Sequence variants of a minibinder against DNA recombination-mediator protein A

Target, DNA recombination-mediator protein A from Actinomycetes: MPKSLTITGSRSTQHRELSEYRDLFAAYIGPFAVPDSHFYLGGASGIDSLALLWLSDNTSARLTVVVPATLADQPADARHAVATVRDSGRLDDLVELKGEARTTGYHARNRWMVDRSEFIIGFPLATDLSSGTAYTLDYAATHGKPRLIVPI

Starting binder: MNWEEVKKKVKEKGKELSEEELKEYIKEIVKDLLKDVNGVIIKPVDYVDKNGKRKVLSIILANAKKKEDGTYEFEAEVLIYIEDLD

Computed backbone of the complex, before any changes:
């Protein structure tokens, strides 16, 4: 049973109802979320925020949010999701990598999470193969990390 | 094949095979079970390897979400994860 997992996914989530994401997370994240499990999530919009909120509300897993530079640099909706989880006492750690330019910084963030994970669950946008999600999933494959890919 | 039979095979073959060989063997025998999965099922099985070390083999069956038209969003997956038992 993998104990440390990275959740990665699209920033574009408006094409599905919120209930669909809750069902996907229950089906594809829930079985991994045992009490001693640890999830790493980026502090981005979309899947990062939705999965963070879902894990916070529905599991007792340890939750670490990792951002490329600082939380203040993230979009308002992502900052709100992190604040909500932190205010509820469910955020175990916030890692601010103090990284470089946006592109280089978010790739470094993705590598940092995958390097510390035994398993990767990805929710890529089915119509976009050039996303940061694709980068993270390719990095995981190159480094021998098992992956579960759930296109949205 | 049912989960009790799979558990017996893990214990039996785990004493004989390397981890890589065991993963490939178990992947093959559980393929029939994928058709009954909607989402993820995880089955941990304790065993003792050929060196006498206690292990847990986790069988992860993932099947695609079924769409309204009866088709699936992605292909089924079998993943095997092996770890030391404390």
């Amino acid at each position: 049973m993998p104990k440390s997992l990275t959740i990665t996914g699209s920033r574009s989530t408006q094409h599905r109802e919120l209930s669909e994401y809750r069902d996907l997370f229950a089906a594809y994240i829930g079985p991994f979320a045992v009490p001693d499990s640890h999830f790493y999530l980026g502090g981005a919009s979309g899947i990062d925020s939705l999965a963070l909120l879902w894990l916070s509300d529905n599991t007792s897993a340890r939750l670490t949010v990792v951002v490329p530079a600082t939380l203040a640099d993230q979009p308002a909706d992502a900052r709100h999701a992190v604040a909500t989880v932190r205010d509820s006492g469910r955020l175990d750690d916030l890692v601010e990598l103090k990284g470089e330019a946006r592109t280089t910084g978010y790739h470094a963030r993705n590598r940092w999470m995958v390097d510390r994970s035994e398993f990767i669950i990805g929710f890529p946008l089915a119509t976009d193969l050039s996303s940061g999600t694709a980068y993270t999933l390719d990095y995981a494959a190159t480094h021998g990390k098992p992956r579960l890919i759930v296109p949205i | 094949m049912n989960w009790e039979e799979v558990k017996k095979k893990v214990k039996e073959k785990g004493k004989e095979l390397s981890e890589e060989e065991l993963k490939e063997y178990i992947k093959e025998i559980v393929k029939d079970l994928l058709k009954d999965v909607n989402g993820v099922i995880i089955k941990p099985v304790d065993y003792v390897d050929k060196n006498g070390k206690r292990k847990v083999l986790s069988i992860i069956l993932a099947n695609a979400k079924k769409k309204e038209d009866g088709t699936y969003e992605f292909e089924a997956e079998v993943l095997i994860y092996i770890e030391d038992l404390d």

All structures and binding effects described here were computed, and none was measured.

Variant 1. The change was I to W at position 42, on the binder's first strand, where isoleucine had rested against target M1, P31 and F32. Owing to this change, the predicted complex weakened greatly relative to the starting design, which remained the baseline. No reliable pose emerged, so the new contacts were unknown. The indole ring was probably too large for the site.

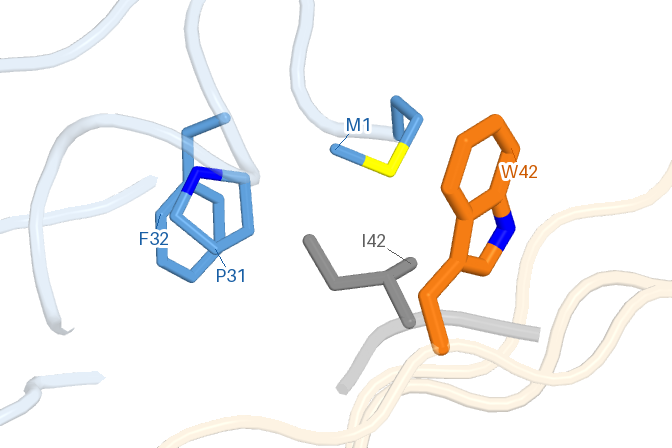
I to W at position 42, with the old side chain in gray, the new one in orange, and target M1, P31 and F32 in blue. Dashes in these pictures mark polar contacts in a single prediction; only those that persist from model to model count as bonds in the text.

Variant 2. L was changed to F at position 79, on the third strand, where leucine had packed against target F119. The bottom line was much improved predicted binding, and this variant became the baseline. Phenylalanine kept that contact and also reached target P146 and R147. Binder Y81 now met target F119 and hydrogen-bonded to the E118 backbone, while binder S58 settled against target M1. The larger ring probably covered surface that leucine could not reach.

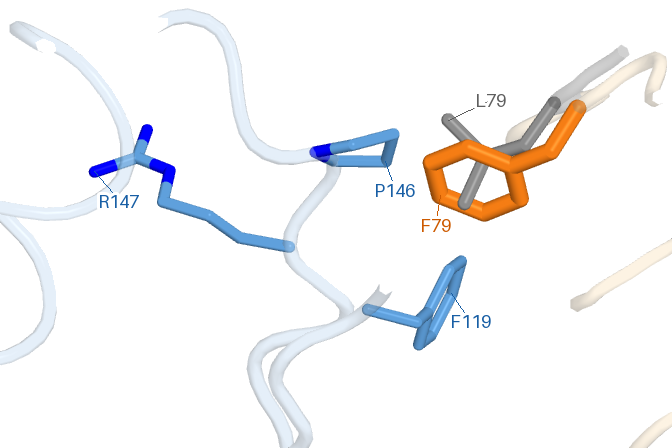
L to F at position 79, with target F119, P146 and R147.

Variant 3. Y was changed to F at position 81, also on the third strand. Tyrosine had touched target M1, P2 and F119 and hydrogen-bonded to the E118 backbone. The change appeared beneficial to modelled binding and was carried forward. Phenylalanine gave up the hydrogen bond, kept the packing and added target P146. The hydroxyl may have cost more in lost hydration than its bond returned in this largely nonpolar patch.

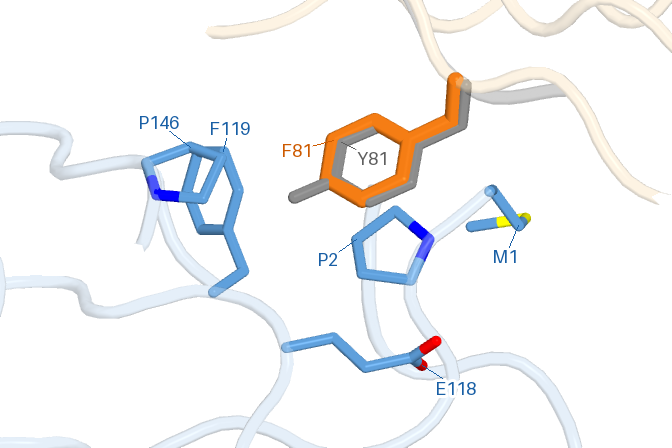
Y to F at position 81, with target M1, P2, E118, F119 and P146.

Variant 4. The change was I to T at position 42, replacing the side chain that lay on target M1, P31 and F32. This variant was predicted to bind less strongly than the baseline and was dropped. Threonine retained only target M1. Binder I60 moved from target P2 to M1, and binder E83 gained a salt bridge to target K3. A shorter, more polar residue apparently could not cover the target's proline and phenylalanine rings.

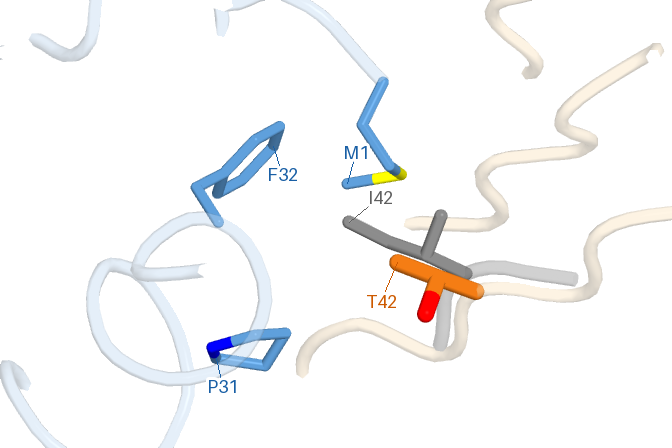
I to T at position 42, with target M1, P31 and F32.

Variant 5. F was changed to V at position 79, where the ring had spanned target F119, P146 and R147. Predicted engagement of the target waned sharply, so phenylalanine stayed. Valine reached only target F119. Binder F81 slipped from target F119 to E118, and binder E83 came close to the like charge of that glutamate. The order of phenylalanine over leucine and valine suggested that this site rewarded a broad hydrophobic side chain.

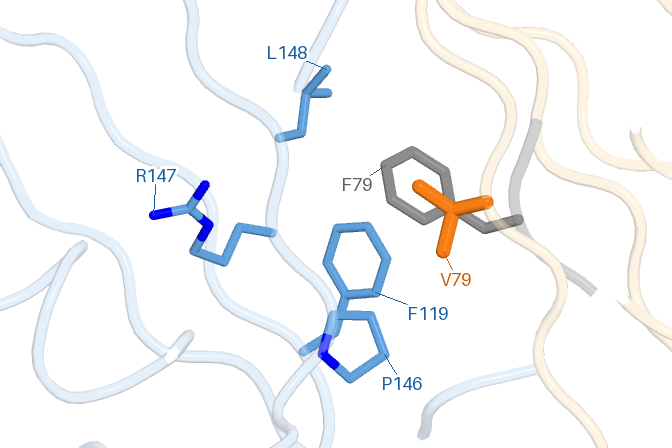
F to V at position 79, with target F119, P146, R147 and L148.

Variant 6. F was changed to S at position 74, a loop residue that had leaned on target Y28, V150 and P151. With this change the modelled complex held about as well as before, and the baseline was retained. Serine only grazed target L148, I149 and P151, while binder A64 closed onto target Y28. That contact may have offset the missing ring, or the ring may have contributed little overall.

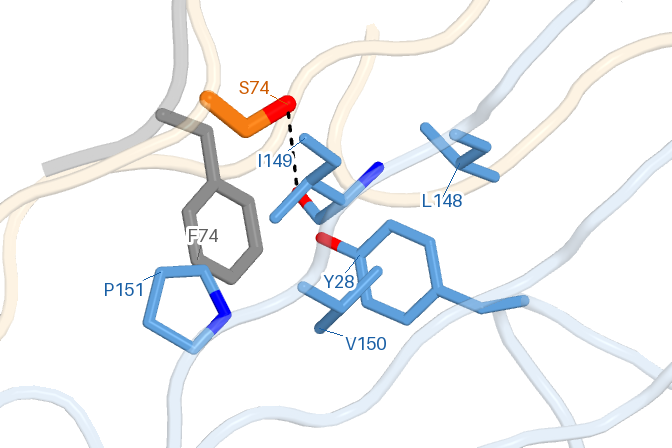
F to S at position 74, with target Y28, L148, I149, V150 and P151.

Variant 7. The change was I to V at position 41, a first-strand residue with no lasting target contact. It appeared inconsequential for predicted binding and was not kept. Valine likewise stayed clear of the target. Side chains alternate between the faces of a strand, so this one probably pointed away while its neighbours faced the interface.

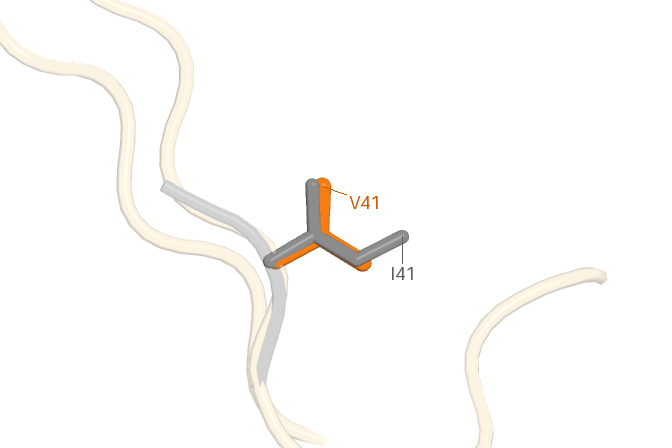
I to V at position 41, with no target residue near enough to draw.

Variant 8. T was changed to S at position 71, in the loop, where threonine had brushed target R16 and P151. The variant was expected to bind about as strongly as the baseline, which stood. Serine made no persistent contact, suggesting that those glancing interactions had been worth little.

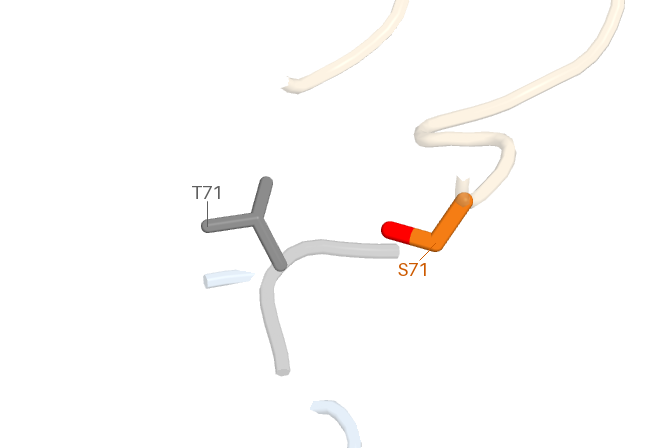
T to S at position 71, with the old binder overlaid on the new pose and no target residue close enough to show.

Variant 9. Two loop changes were combined, A to T at position 64 and K to H at position 67. Alanine had lightly touched target Y28, and lysine had no stable partner on the target. Computed binding was about level with the baseline, and neither change was kept. Threonine lay against target Y28 and V150, while histidine stayed out of contact. The contacts did not explain why the added packing brought no benefit.

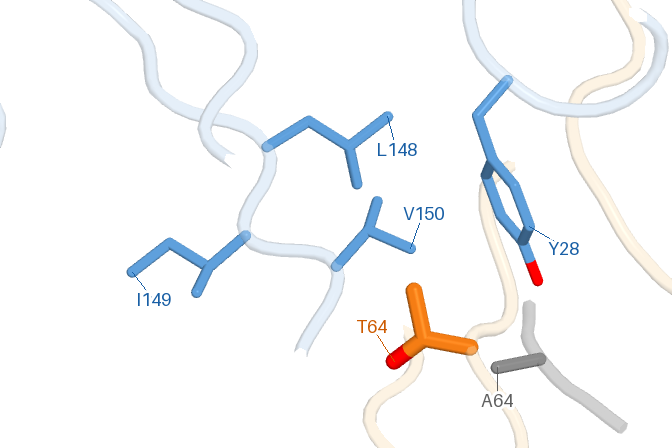
A to T at position 64, with target Y28, L148, I149 and V150.

Variant 10. V to Y at position 40 was paired with A to W at position 64. The first-strand valine had formed a backbone-to-backbone hydrogen bond with target A27 and nestled against Y28, P31 and F32, while alanine had skimmed target Y28. Predicted engagement fell steeply, and the pair was discarded. No dependable pose was obtained. Crowding around target Y28 was plausible, but either aromatic residue, or both, could have been responsible.

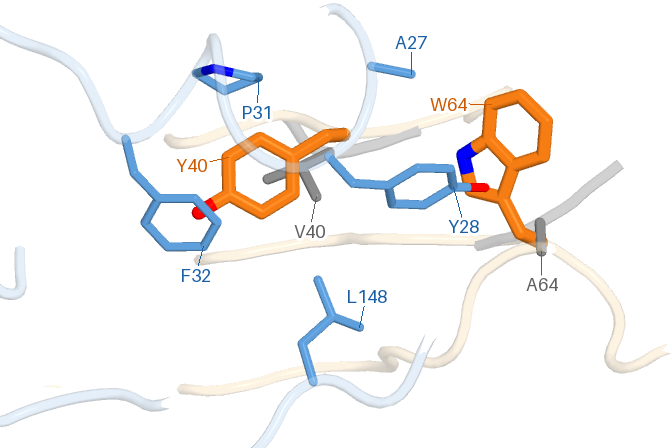
V to Y at position 40 and A to W at position 64, overlaid on the earlier design's pose, with target A27, Y28, P31, F32 and L148.

Variant 11. V was changed to E at position 40, where valine had bonded to the target A27 backbone and touched Y28, P31 and F32. Owing to this change, the modelled complex became far weaker, and valine was retained. Glutamate made no sustained contact, and the pose shifted so that binder I41 took over the patch. The hydrogen bonds from binder S58 to target M1 and from binder N63 to target Y28 were lost. The binder probably moved because burying a charge among nonpolar rings was too costly.

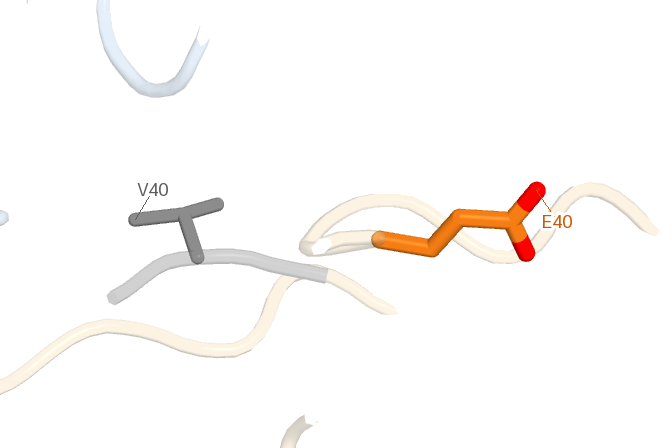
V to E at position 40, with the old binder overlaid on the new pose and no target residue near enough to draw.

Variant 12. I was changed to R at position 42, again replacing the isoleucine on target M1, P31 and F32. The bottom line was much poorer predicted binding, and the baseline stood. Arginine touched only target M1. Binder S58 lost its hydrogen bond to that residue, and binder I60 and F74 lost target P2 and V150, respectively. Taken with tryptophan and threonine, this suggested a site suited to a medium-sized nonpolar side chain.

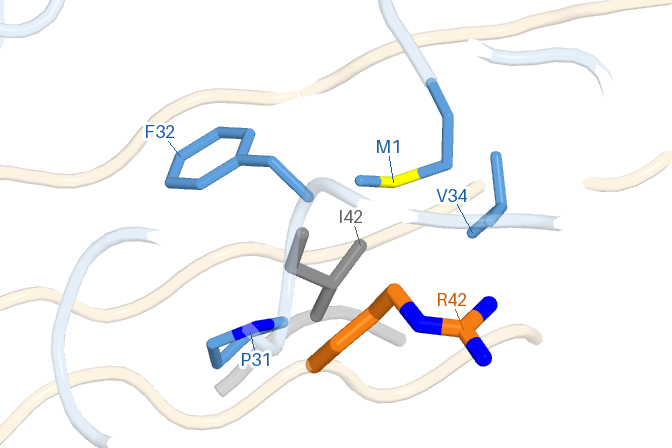
I to R at position 42, with target M1, P31, F32 and V34.

Variant 13. The change was V to S at position 40, where valine had sat on target Y28, P31 and F32 and bonded to the A27 backbone. It appeared detrimental to predicted binding, though less so than glutamate, and was dropped. Serine preserved the backbone bond and the contact with target P31 but lost Y28 and F32, and binder F81 lost target P146. The backbone bond apparently needed hydrophobic packing alongside it.

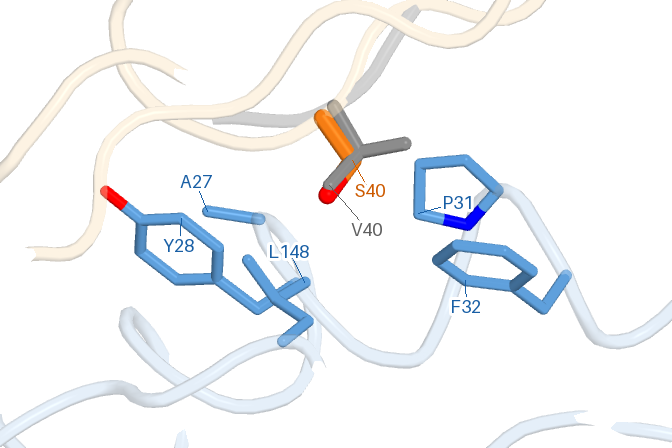
V to S at position 40, with target A27, Y28, P31, F32 and L148.

Variant 14. K was changed to E at position 65, a loop residue in marginal contact with target Y28. The variant was predicted to bind about as strongly as the baseline and was not adopted. Glutamate found no steady partner, and binder I42 lost contact with target M1. The charge reversal was probably tolerated because this position lay mostly in solvent.

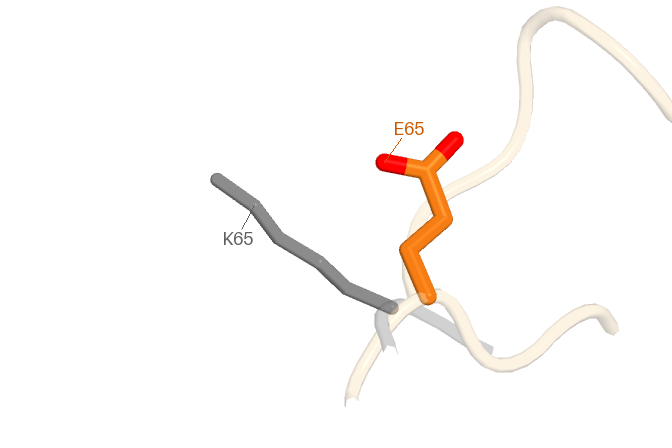
K to E at position 65, with no target residue close enough to show.

Variant 15. E to D at position 73 was combined with F to G at position 74. Glutamate had made no regular target contact, while phenylalanine had covered target Y28, V150 and P151. Modelled engagement intensified, and both changes entered the baseline. Aspartate only brushed target P151, and glycine grazed I149 and P151, but binder Y72 gained target Y28 and V150, and binder A64 also reached V150. Glycine's flexibility may have let the loop settle in a way that serine had not allowed, although neither change was tested alone.

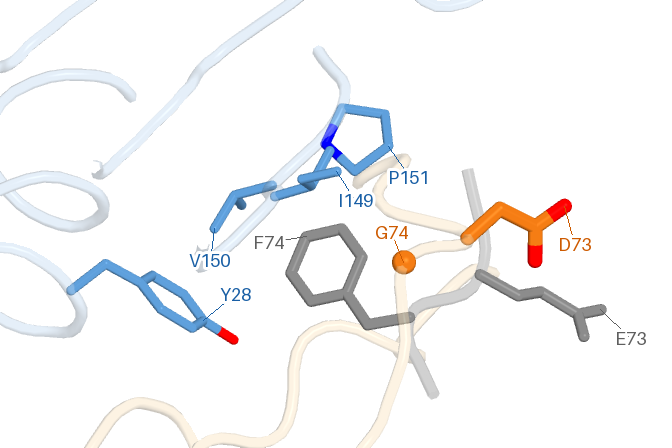
E to D at position 73 and F to G at position 74, with target Y28, I149, V150 and P151.

Variant 16. E was changed to Q at position 75, a loop residue that had just reached target I149. The predicted complex stayed about as stable as before, and the change was not kept. Glutamine hydrogen-bonded to the backbone of target R147 and I149 and lay against L148. These bonds may simply have replaced bonds to water, leaving little net gain.

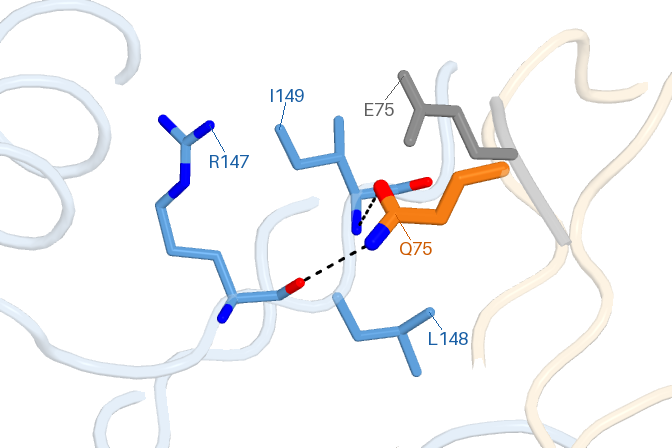
E to Q at position 75, with target R147, L148 and I149.

Variant 17. P to E at position 44 was combined with G to D at position 74. The first-strand proline had no consistent target contact, and glycine had lightly touched target I149 and P151. The net result was poorer predicted binding, and both changes were dropped. Glutamate packed against target M1 and hydrogen-bonded to its backbone, but aspartate made no lasting contact, and binder Y72 lost target L24, Y28 and V150. A disturbed loop was a likely cause, although the two changes were not separated.

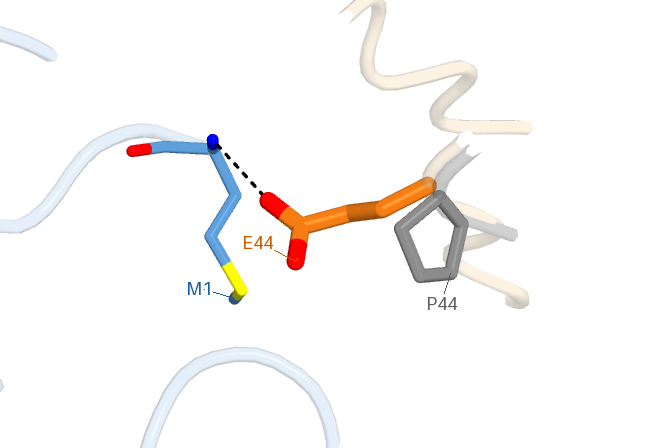
P to E at position 44, with target M1.

The best design overall was variant 15, which carried L to F at position 79, Y to F at position 81, E to D at position 73 and F to G at position 74. Its predicted binding was far better than that of the start, and its interface was modelled with confidence.

Final binder: MNWEEVKKKVKEKGKELSEEELKEYIKEIVKDLLKDVNGVIIKPVDYVDKNGKRKVLSIILANAKKKEDGTYDGEAEVFIFIEDLD

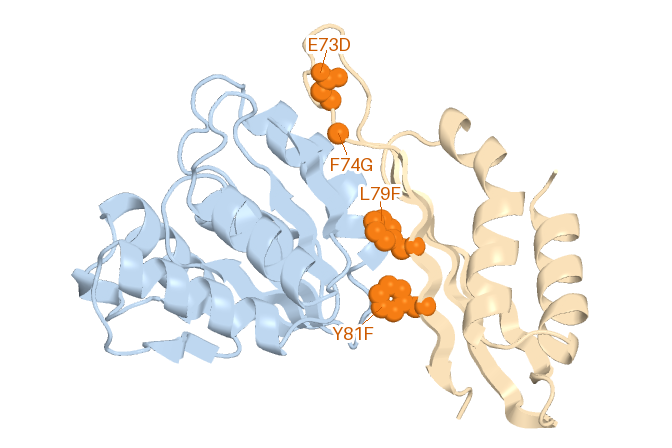
The whole final complex, with the target in pale blue, the binder in pale orange and the side chains that differ from the start as orange spheres.

Overall, the predictions favored a hydrophobic strand face with side chains sized to each patch. Binder V40 and I42 suited the target surface around Y28, P31 and F32, while phenylalanines at binder positions 79 and 81 suited target F119 and P146. Binder I60 and A62 added packing between these sites, and hydrogen bonds joined binder V40 to target A27, binder N63 to target Y28, and binder S58 and E83 to target M1. In the binder's loop, the favored combination was D73 with G74, with Y72 lying on target L24, Y28 and V150.

The predictions disfavored polar or charged residues at binder positions 40 and 42, tryptophan at 42, a small side chain at 79, large aromatics at 40 and 64 together, and the acidic pair at 44 and 74. The changes tried at 41, 65, 67, 71 and 75 mattered little, and extra hydrogen bonds did not by themselves improve predicted binding.